# A helical minibinder against a bacterial DUF2383 protein

A lone tryptophan sits in the binding site of this bacterial DUF2383 domain-containing protein, on a helix lined with phenylalanine and methionine. Neighbouring helices add small, aromatic and charged side chains.

Target sequence: MNVQTKTDLRPETISKLQDLGRINLDSSKGFDDAAEHVKNPHLADLFRELATERRSQLNELNTFIDVNGEDTVVQGSYAAKFHRMWMKFRDSVSSDNAHTILSEAEYGEDQIKEAYEDALKETAGSPMNDVLQKQYAQVKSAHDRVRDLRDTTASK

Starting binder, 66 residues: QGISAALIIILLQQIYIAALLGRAEEVYEEVKERYKDLLTEEQLRLLREYYEEVQEEVEEERRRRQ

Predicted complex (target, then binder):
Amino acid sequence: MNVQTKTDLRPETISKLQDLGRINLDSSKGFDDAAEHVKNPHLADLFRELATERRSQLNELNTFIDVNGEDTVVQGSYAAKFHRMWMKFRDSVSSDNAHTILSEAEYGEDQIKEAYEDALKETAGSPMNDVLQKQYAQVKSAHDRVRDLRDTTASK
Amino acid sequence: QGISAALIIILLQQIYIAALLGRAEEVYEEVKERYKDLLTEEQLRLLREYYEEVQEEVEEERRRRQ
Repeated sequence: MNVQTKTDLRPETISKLQDLGRINLDSSKGFDDAAEHVKNPHLADLFRELATERRSQLNELNTFIDVNGEDTVVQGSYAAKFHRMWMKFRDSVSSDNAHTILSEAEYGEDQIKEAYEDALKETAGSPMNDVLQKQYAQVKSAHDRVRDLRDTTASK
Repeated sequence: QGISAALIIILLQQIYIAALLGRAEEVYEEVKERYKDLLTEEQLRLLREYYEEVQEEVEEERRRRQ
């Protein structure tokens, strides 16, 4: 019987941490970029907070990946693909619709929440479970903050 | 009238995260349907190109990790 510790994780657990790491990395970059482009200060503040939380979650996952001697998550291809596409879309931009933006952000938070639920199922009994449960609770709280701000806005 | 910069950013991010989760086609089709009346034909084509590039990159990255 092989018992995992936080410094001796099974390969499938490491792979799941790397998957969540990529999700957190790209989520953080997306929220930072969105915050730079919204004119509504409440959206900008929320998005910066979310980006900071996703970066913190990534850094925590990378700590455990690193102590296990595996490749940490430091870069993705998101920035290059986004930049190319943004340059092509920007000519048709209009004013912000806060309700619509927050509705789509809530959908994205649901995807991340589901990723944590799947990770918790796939790593049941892992020593990483307490870290993942904590991050899952943070993601649920982020989802609720997005929803609550959306509900204070008017639909168009 | 177009789509806001922040909304574009959030939608592109949704598709990218969905690809990491193996759900890119579902999410891309939903985004396309929701915004087909706000996006031009050229923008719809670009959205499809983005989705396809993201899918290929995620598949290639998965192969490298194995």

Every structure here was predicted, and every outcome came from scoring those modelled interfaces rather than from measurement.

The binder's first helix lay along the middle of the site, between target Phe82 and Glu104. Its second helix bordered target Tyr107, and its third ran from target Phe89 to Asp19. Each step made swaps in the working design, meaning the best binder so far, and was compared with it.

## The central helix and the methionine patch

Step 1 changed Leu7 to Lys and Leu46 to Gln, and the modelled interface deteriorated. Lys7 still lay against target Thr100 and Glu104 but lost the leucine's contact with Ile101, while Gln46 stayed on target Met85 and Lys88. Polar groups probably suited these partly nonpolar surfaces less well, though either swap could have been responsible. Neither was kept.

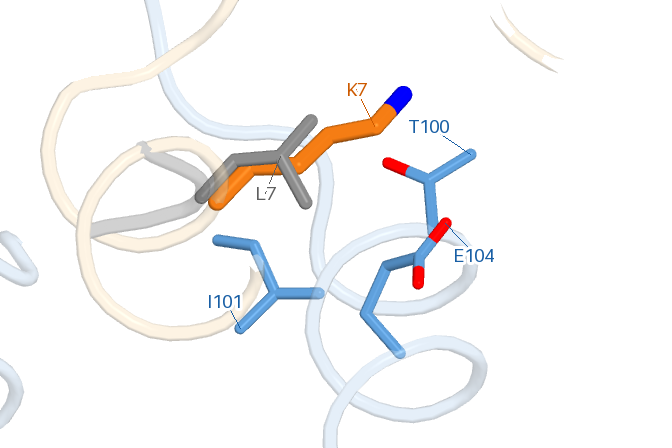
Leu7 to Lys beside target Thr100, Ile101 and Glu104, with the old side chain gray, the new one orange and target residues blue. Each close-up shows one of several predicted models, with close polar atoms joined by dashes; the description keeps to bonds found in a majority of the models.

Step 2, Gln13 to Lys with Leu20 to Gln, gave a poorer predicted binder and was dropped. Lys13 gave up a hydrogen bond to the backbone of target Asp26 and brought a charge near target Ser27, Gly30 and Phe31. Gln20 only grazed target Arg22 and Ile23, where leucine had packed. An unpaired charge and lost nonpolar contact were both plausible costs.

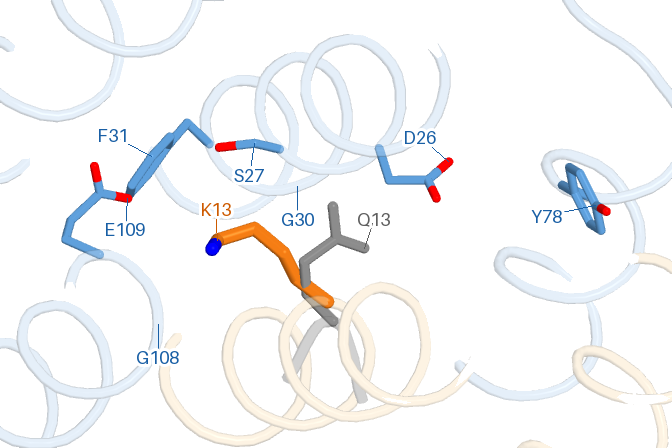
Gln13 to Lys among target Asp26, Ser27, Gly30, Phe31 and Tyr78.

Step 3 swapped Ile9 to Ala and Leu46 to Ala, and the modelled interface improved. Ala9 kept target Asp33, Ala34 and Phe82 as neighbours but no longer reached Gly30; Ala46 still met target Met85 and Lys88. Binder Ser4 gained a hydrogen bond to target Asp96. Smaller side chains may have let the helices settle more comfortably, and both alanines entered the working design.

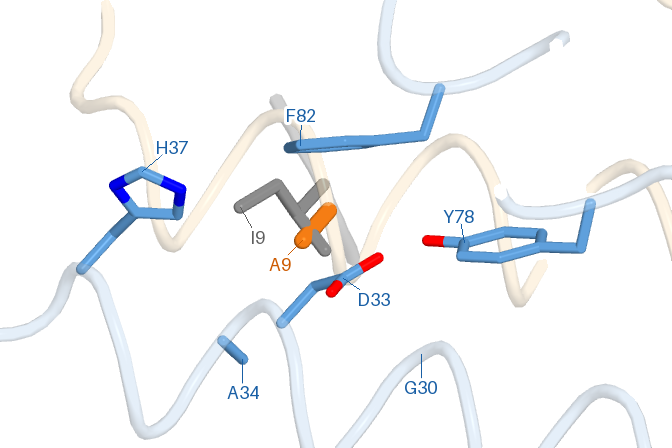
Ile9 to Ala facing target Gly30, Asp33, Ala34 and Phe82.

In step 4, Gln14 to Gly and Ala46 to Leu were together expected to hurt. Glycine retained a backbone hydrogen bond to target Gln111 but lost the glutamine's bonds to target Glu104 and its contact with Tyr107. It also tends to destabilise helices. Leu46 touched target Phe89 in place of Met85. The pair was discarded.

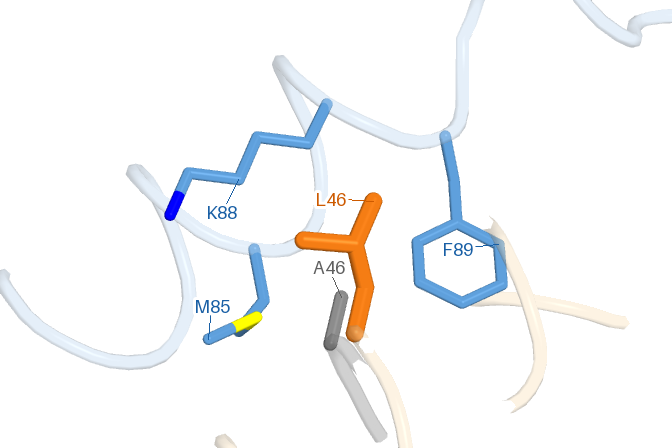
Ala46 to Leu beside target Met85, Lys88 and Phe89.

Step 5 changed Gln13 to Phe and Gln14 to Arg, and the result was expected to be a stronger binder. Gln13 had by then been touching target Ser27 and Phe31; the ring covered these plus Gly30 and Tyr78, plausibly filling the room above the glycine. Arg14 replaced neutral hydrogen bonds to target Glu104 with a salt bridge, stayed against Tyr107 and added a side-chain bond to Gln111. Both swaps were carried forward, their separate contributions unknown.

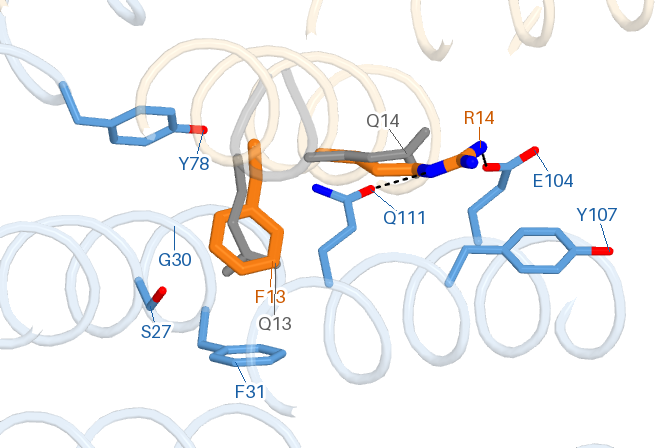
Gln13 to Phe and Gln14 to Arg with target Gly30, Phe31, Tyr78, Glu104, Tyr107 and Gln111.

## The polar flanks and the floor of the site

Step 6, Tyr16 to Arg with Glu57 to Phe, left predicted binding about the same. Arg16 traded the tyrosine's hydrogen-bond network around target Ser77 for a salt bridge to target Asp26. Phe57 lost a salt bridge to target Arg22 but rested against it, Ser77 and Tyr78. Gains may have offset losses, and the working design stood.

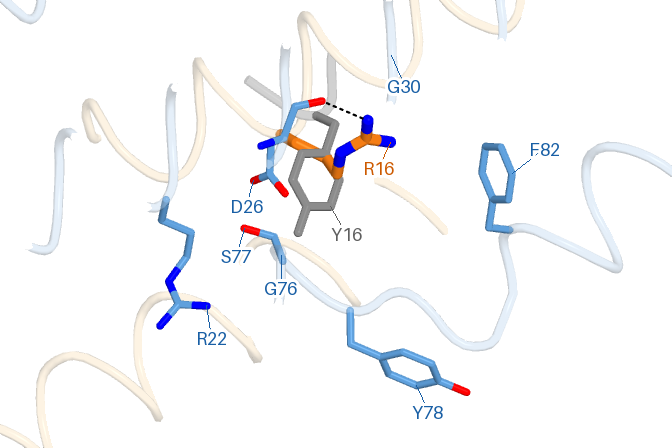
Tyr16 to Arg near target Arg22, Asp26, Ser77 and Tyr78.

With Val27 to Asn and Gln43 to Leu, step 7 was inferior by the score and was not kept. Asn27 hydrogen-bonded to target Gln111, which valine had scarcely reached, but binder Arg14 lost its side-chain bond to that residue. Leu43 stayed on target Phe89 while forfeiting hydrogen bonds to target Ser92 and the Lys88 backbone. Either polar loss could have mattered.

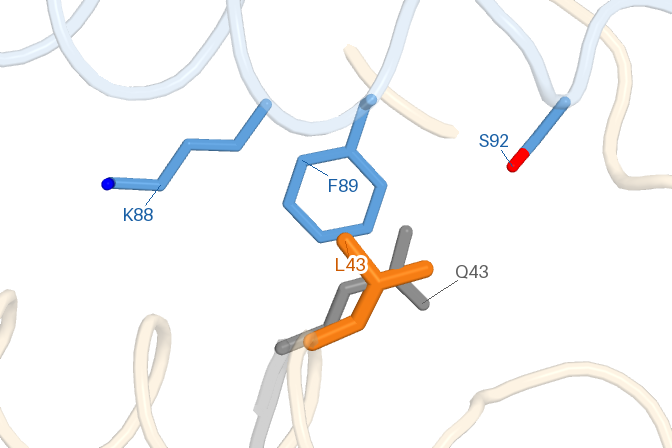
Gln43 to Leu beside target Lys88, Phe89 and Ser92.

Step 8 swapped Ala9 to Phe and Leu20 to Lys, and the modelled interface deteriorated sharply. Where alanine had touched target Phe82, the ring met Asp33, Ala34, His37 and Trp86, perhaps too bulky for the helix to sit as before. Lys20 lost the packing on target Ile23 and placed a positive charge near target Arg22. Both were dropped.

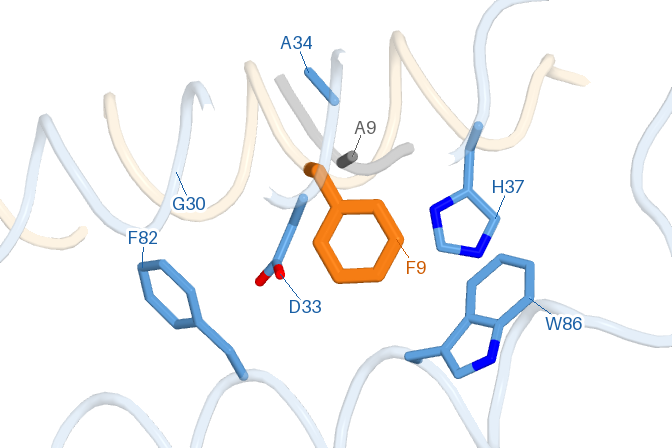
Ala9 to Phe among target Asp33, Ala34, His37, Phe82 and Trp86.

Ala6 to Glu and Leu20 to Phe, in step 9, made no clear difference to the score and were not adopted. Glu6 kept target Val38 and Ile101 as neighbours and bonded to the backbone of target Lys39 and Asp96, although the binder's N-terminal loop lost backbone bonds to target Ser92 and Ser94. Phe20 preserved the leucine's contacts and added target Asp19, suggesting that a ring could serve here.

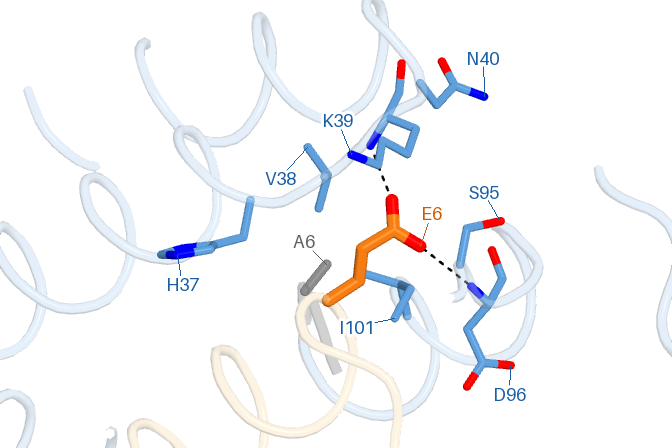
Ala6 to Glu near target Val38, Lys39, Ser95, Asp96 and Ile101.

Step 10 combined Arg14 to Gly with Ala46 to Leu and gave a far poorer predicted binder. The salt bridge to target Glu104, the packing on Tyr107 and the side-chain bond to Gln111 all vanished. Leu46 kept the alanine's contacts and added target Phe89, so glycine was the likelier cause. The working design was retained.

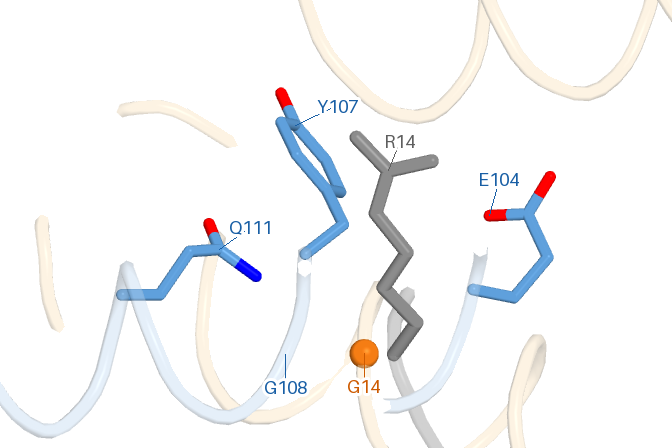
Arg14 to Gly opposite target Glu104, Tyr107, Gly108 and Gln111.

After Ser4 to Asn and Tyr16 to Pro in step 11, predicted binding held roughly level. Asn4, like serine, contacted target Ser94 and Asp96. Pro16 still touched target Asp26 and Ser77 but made none of the tyrosine's hydrogen bonds. The contacts did not explain why that loss, or a proline within a helix, cost so little. Neither swap was kept.

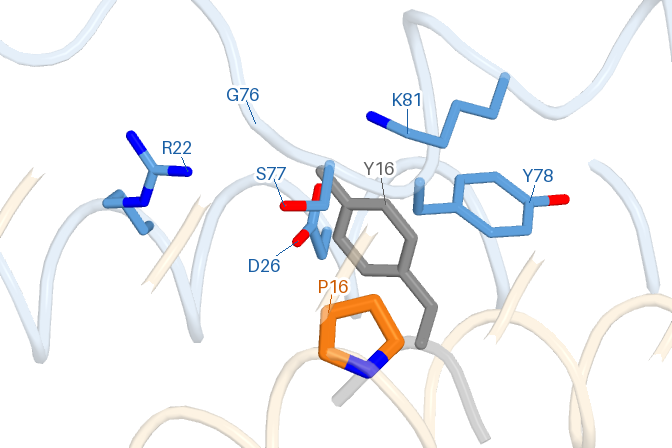
Tyr16 to Pro beside target Arg22, Asp26, Ser77 and Tyr78.

Step 12 changed Glu53 to Gln and Val54 to Thr, with little expected effect, and was not carried forward. Gln53 lost salt bridges to target Lys81 and Arg84, and Thr54 only brushed the lysine that valine had leaned on. Binder Glu57 picked up a salt bridge to target Lys81, which may have compensated.

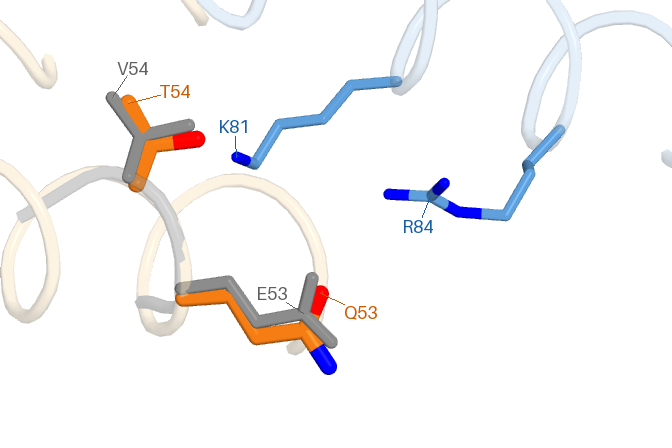
Glu53 to Gln and Val54 to Thr with target Lys81 and Arg84.

## The nonpolar surfaces along the first helix

Step 13, Ala6 to Leu with Leu39 to Ile, was expected to be a much weaker binder and was discarded. Leu6 reached beyond target Val38 and Ile101 to Ala34 and Phe47, while Ile39 nearly lost touch with target Phe89. The N-terminal loop lost backbone bonds, but it had also done so in step 9 without a net penalty. Leucine may have wedged inward where glutamate could turn toward the target's loops, though the swap at position 39 could have shared the blame.

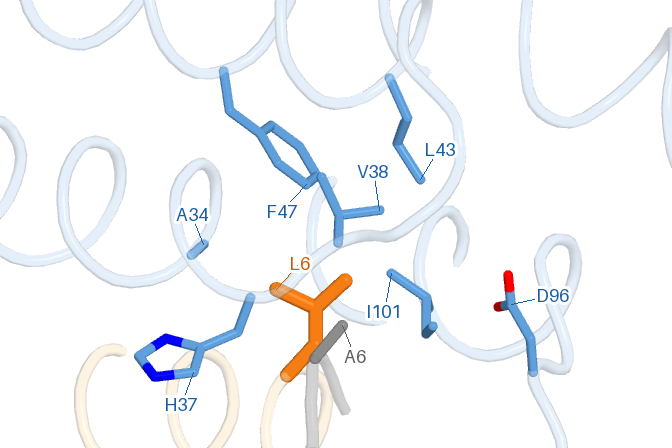
Ala6 to Leu among target Ala34, Val38, Phe47 and Ile101.

Step 14 swapped Ile8 to Trp and Glu57 to Leu, and the modelled interface was about as good as before. Trp8 added target Met85 to the isoleucine's contacts with Trp86 and Phe89. Leu57 exchanged polar bonds to target Arg22 and Ser77 for packing on Tyr78 and Lys81. The added nonpolar contact may only have balanced the lost bonds, and the working design stayed unchanged.

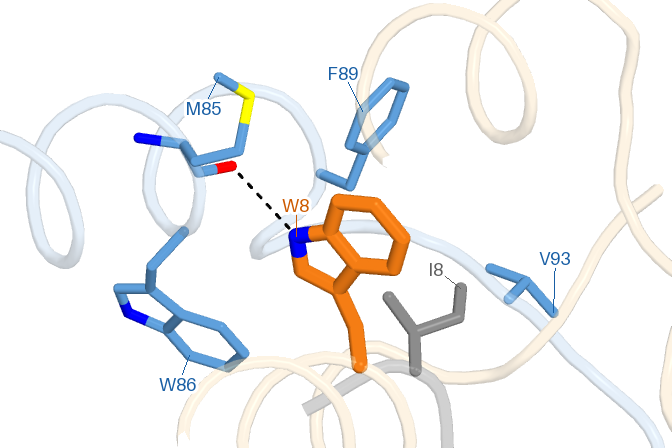
Ile8 to Trp against target Met85, Trp86, Phe89 and Val93.

Ile10 to Val and Ala46 to Leu made step 15 a near tie by the score, and neither was adopted. Val10 held target Glu104 and Ala105 but fell short of Ala34 and Phe47, while Leu46 again added target Phe89. Leucine thus seemed tolerable at position 46, which pointed further toward Gly14 as the liability in steps 4 and 10.

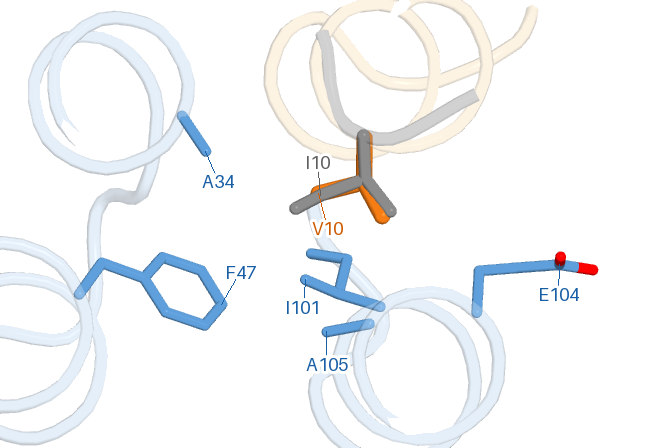
Ile10 to Val with target Ala34, Phe47, Glu104 and Ala105.

Step 16 changed Leu20 to Tyr and Arg23 to Ile, giving a comparable predicted binder that was not kept. Tyr20 added target Asp19 to the leucine's contacts with Arg22 and Ile23. Binder Ile23 lost the arginine's salt bridge to target Glu114 and found no lasting partner, suggesting that this peripheral bridge was dispensable or offset by the ring.

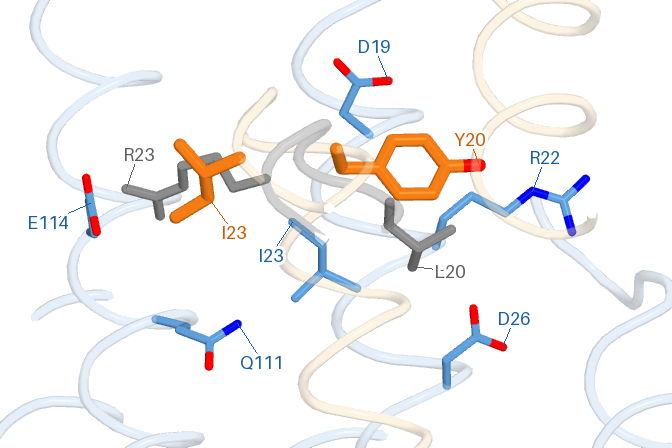
Leu20 to Tyr and Arg23 to Ile near target Asp19, Arg22, Ile23 and Glu114.

## The whole interface

The best design came from step 5 and was a better predicted binder than the start. It carried Ile9 to Ala, Gln13 to Phe, Gln14 to Arg and Leu46 to Ala.

Final sequence: QGISAALIAILLFRIYIAALLGRAEEVYEEVKERYKDLLTEEQLRALREYYEEVQEEVEEERRRRQ

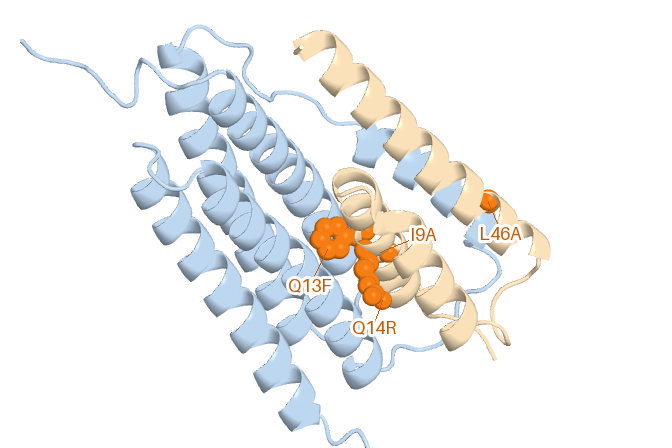
The final complex, with the target pale blue, the binder pale orange and side chains that differ from the start as orange spheres.

Because swaps came in pairs, preferences at single positions remained inferences. The predictions favored an interface carried by the binder's first helix: a small residue at position 9 against target Phe82, an aromatic ring at 13 over target Gly30 and Phe31, and arginine at 14 reaching target Glu104, Tyr107 and Gln111. They also favored leucine or an aromatic residue at 20 on target Ile23, leucine at 7 on target Ile101, and glutamine at 43 bonding to target Ser92. Alanine or leucine served at 46, and binder positions 16, 23, 53 and 57 accepted change.

The changes to avoid, all found in poorer predicted binders, were glycine at 14, lysine at 7 or 13, lysine or glutamine at 20, phenylalanine at 9, and leucine at 6 paired with isoleucine at 39.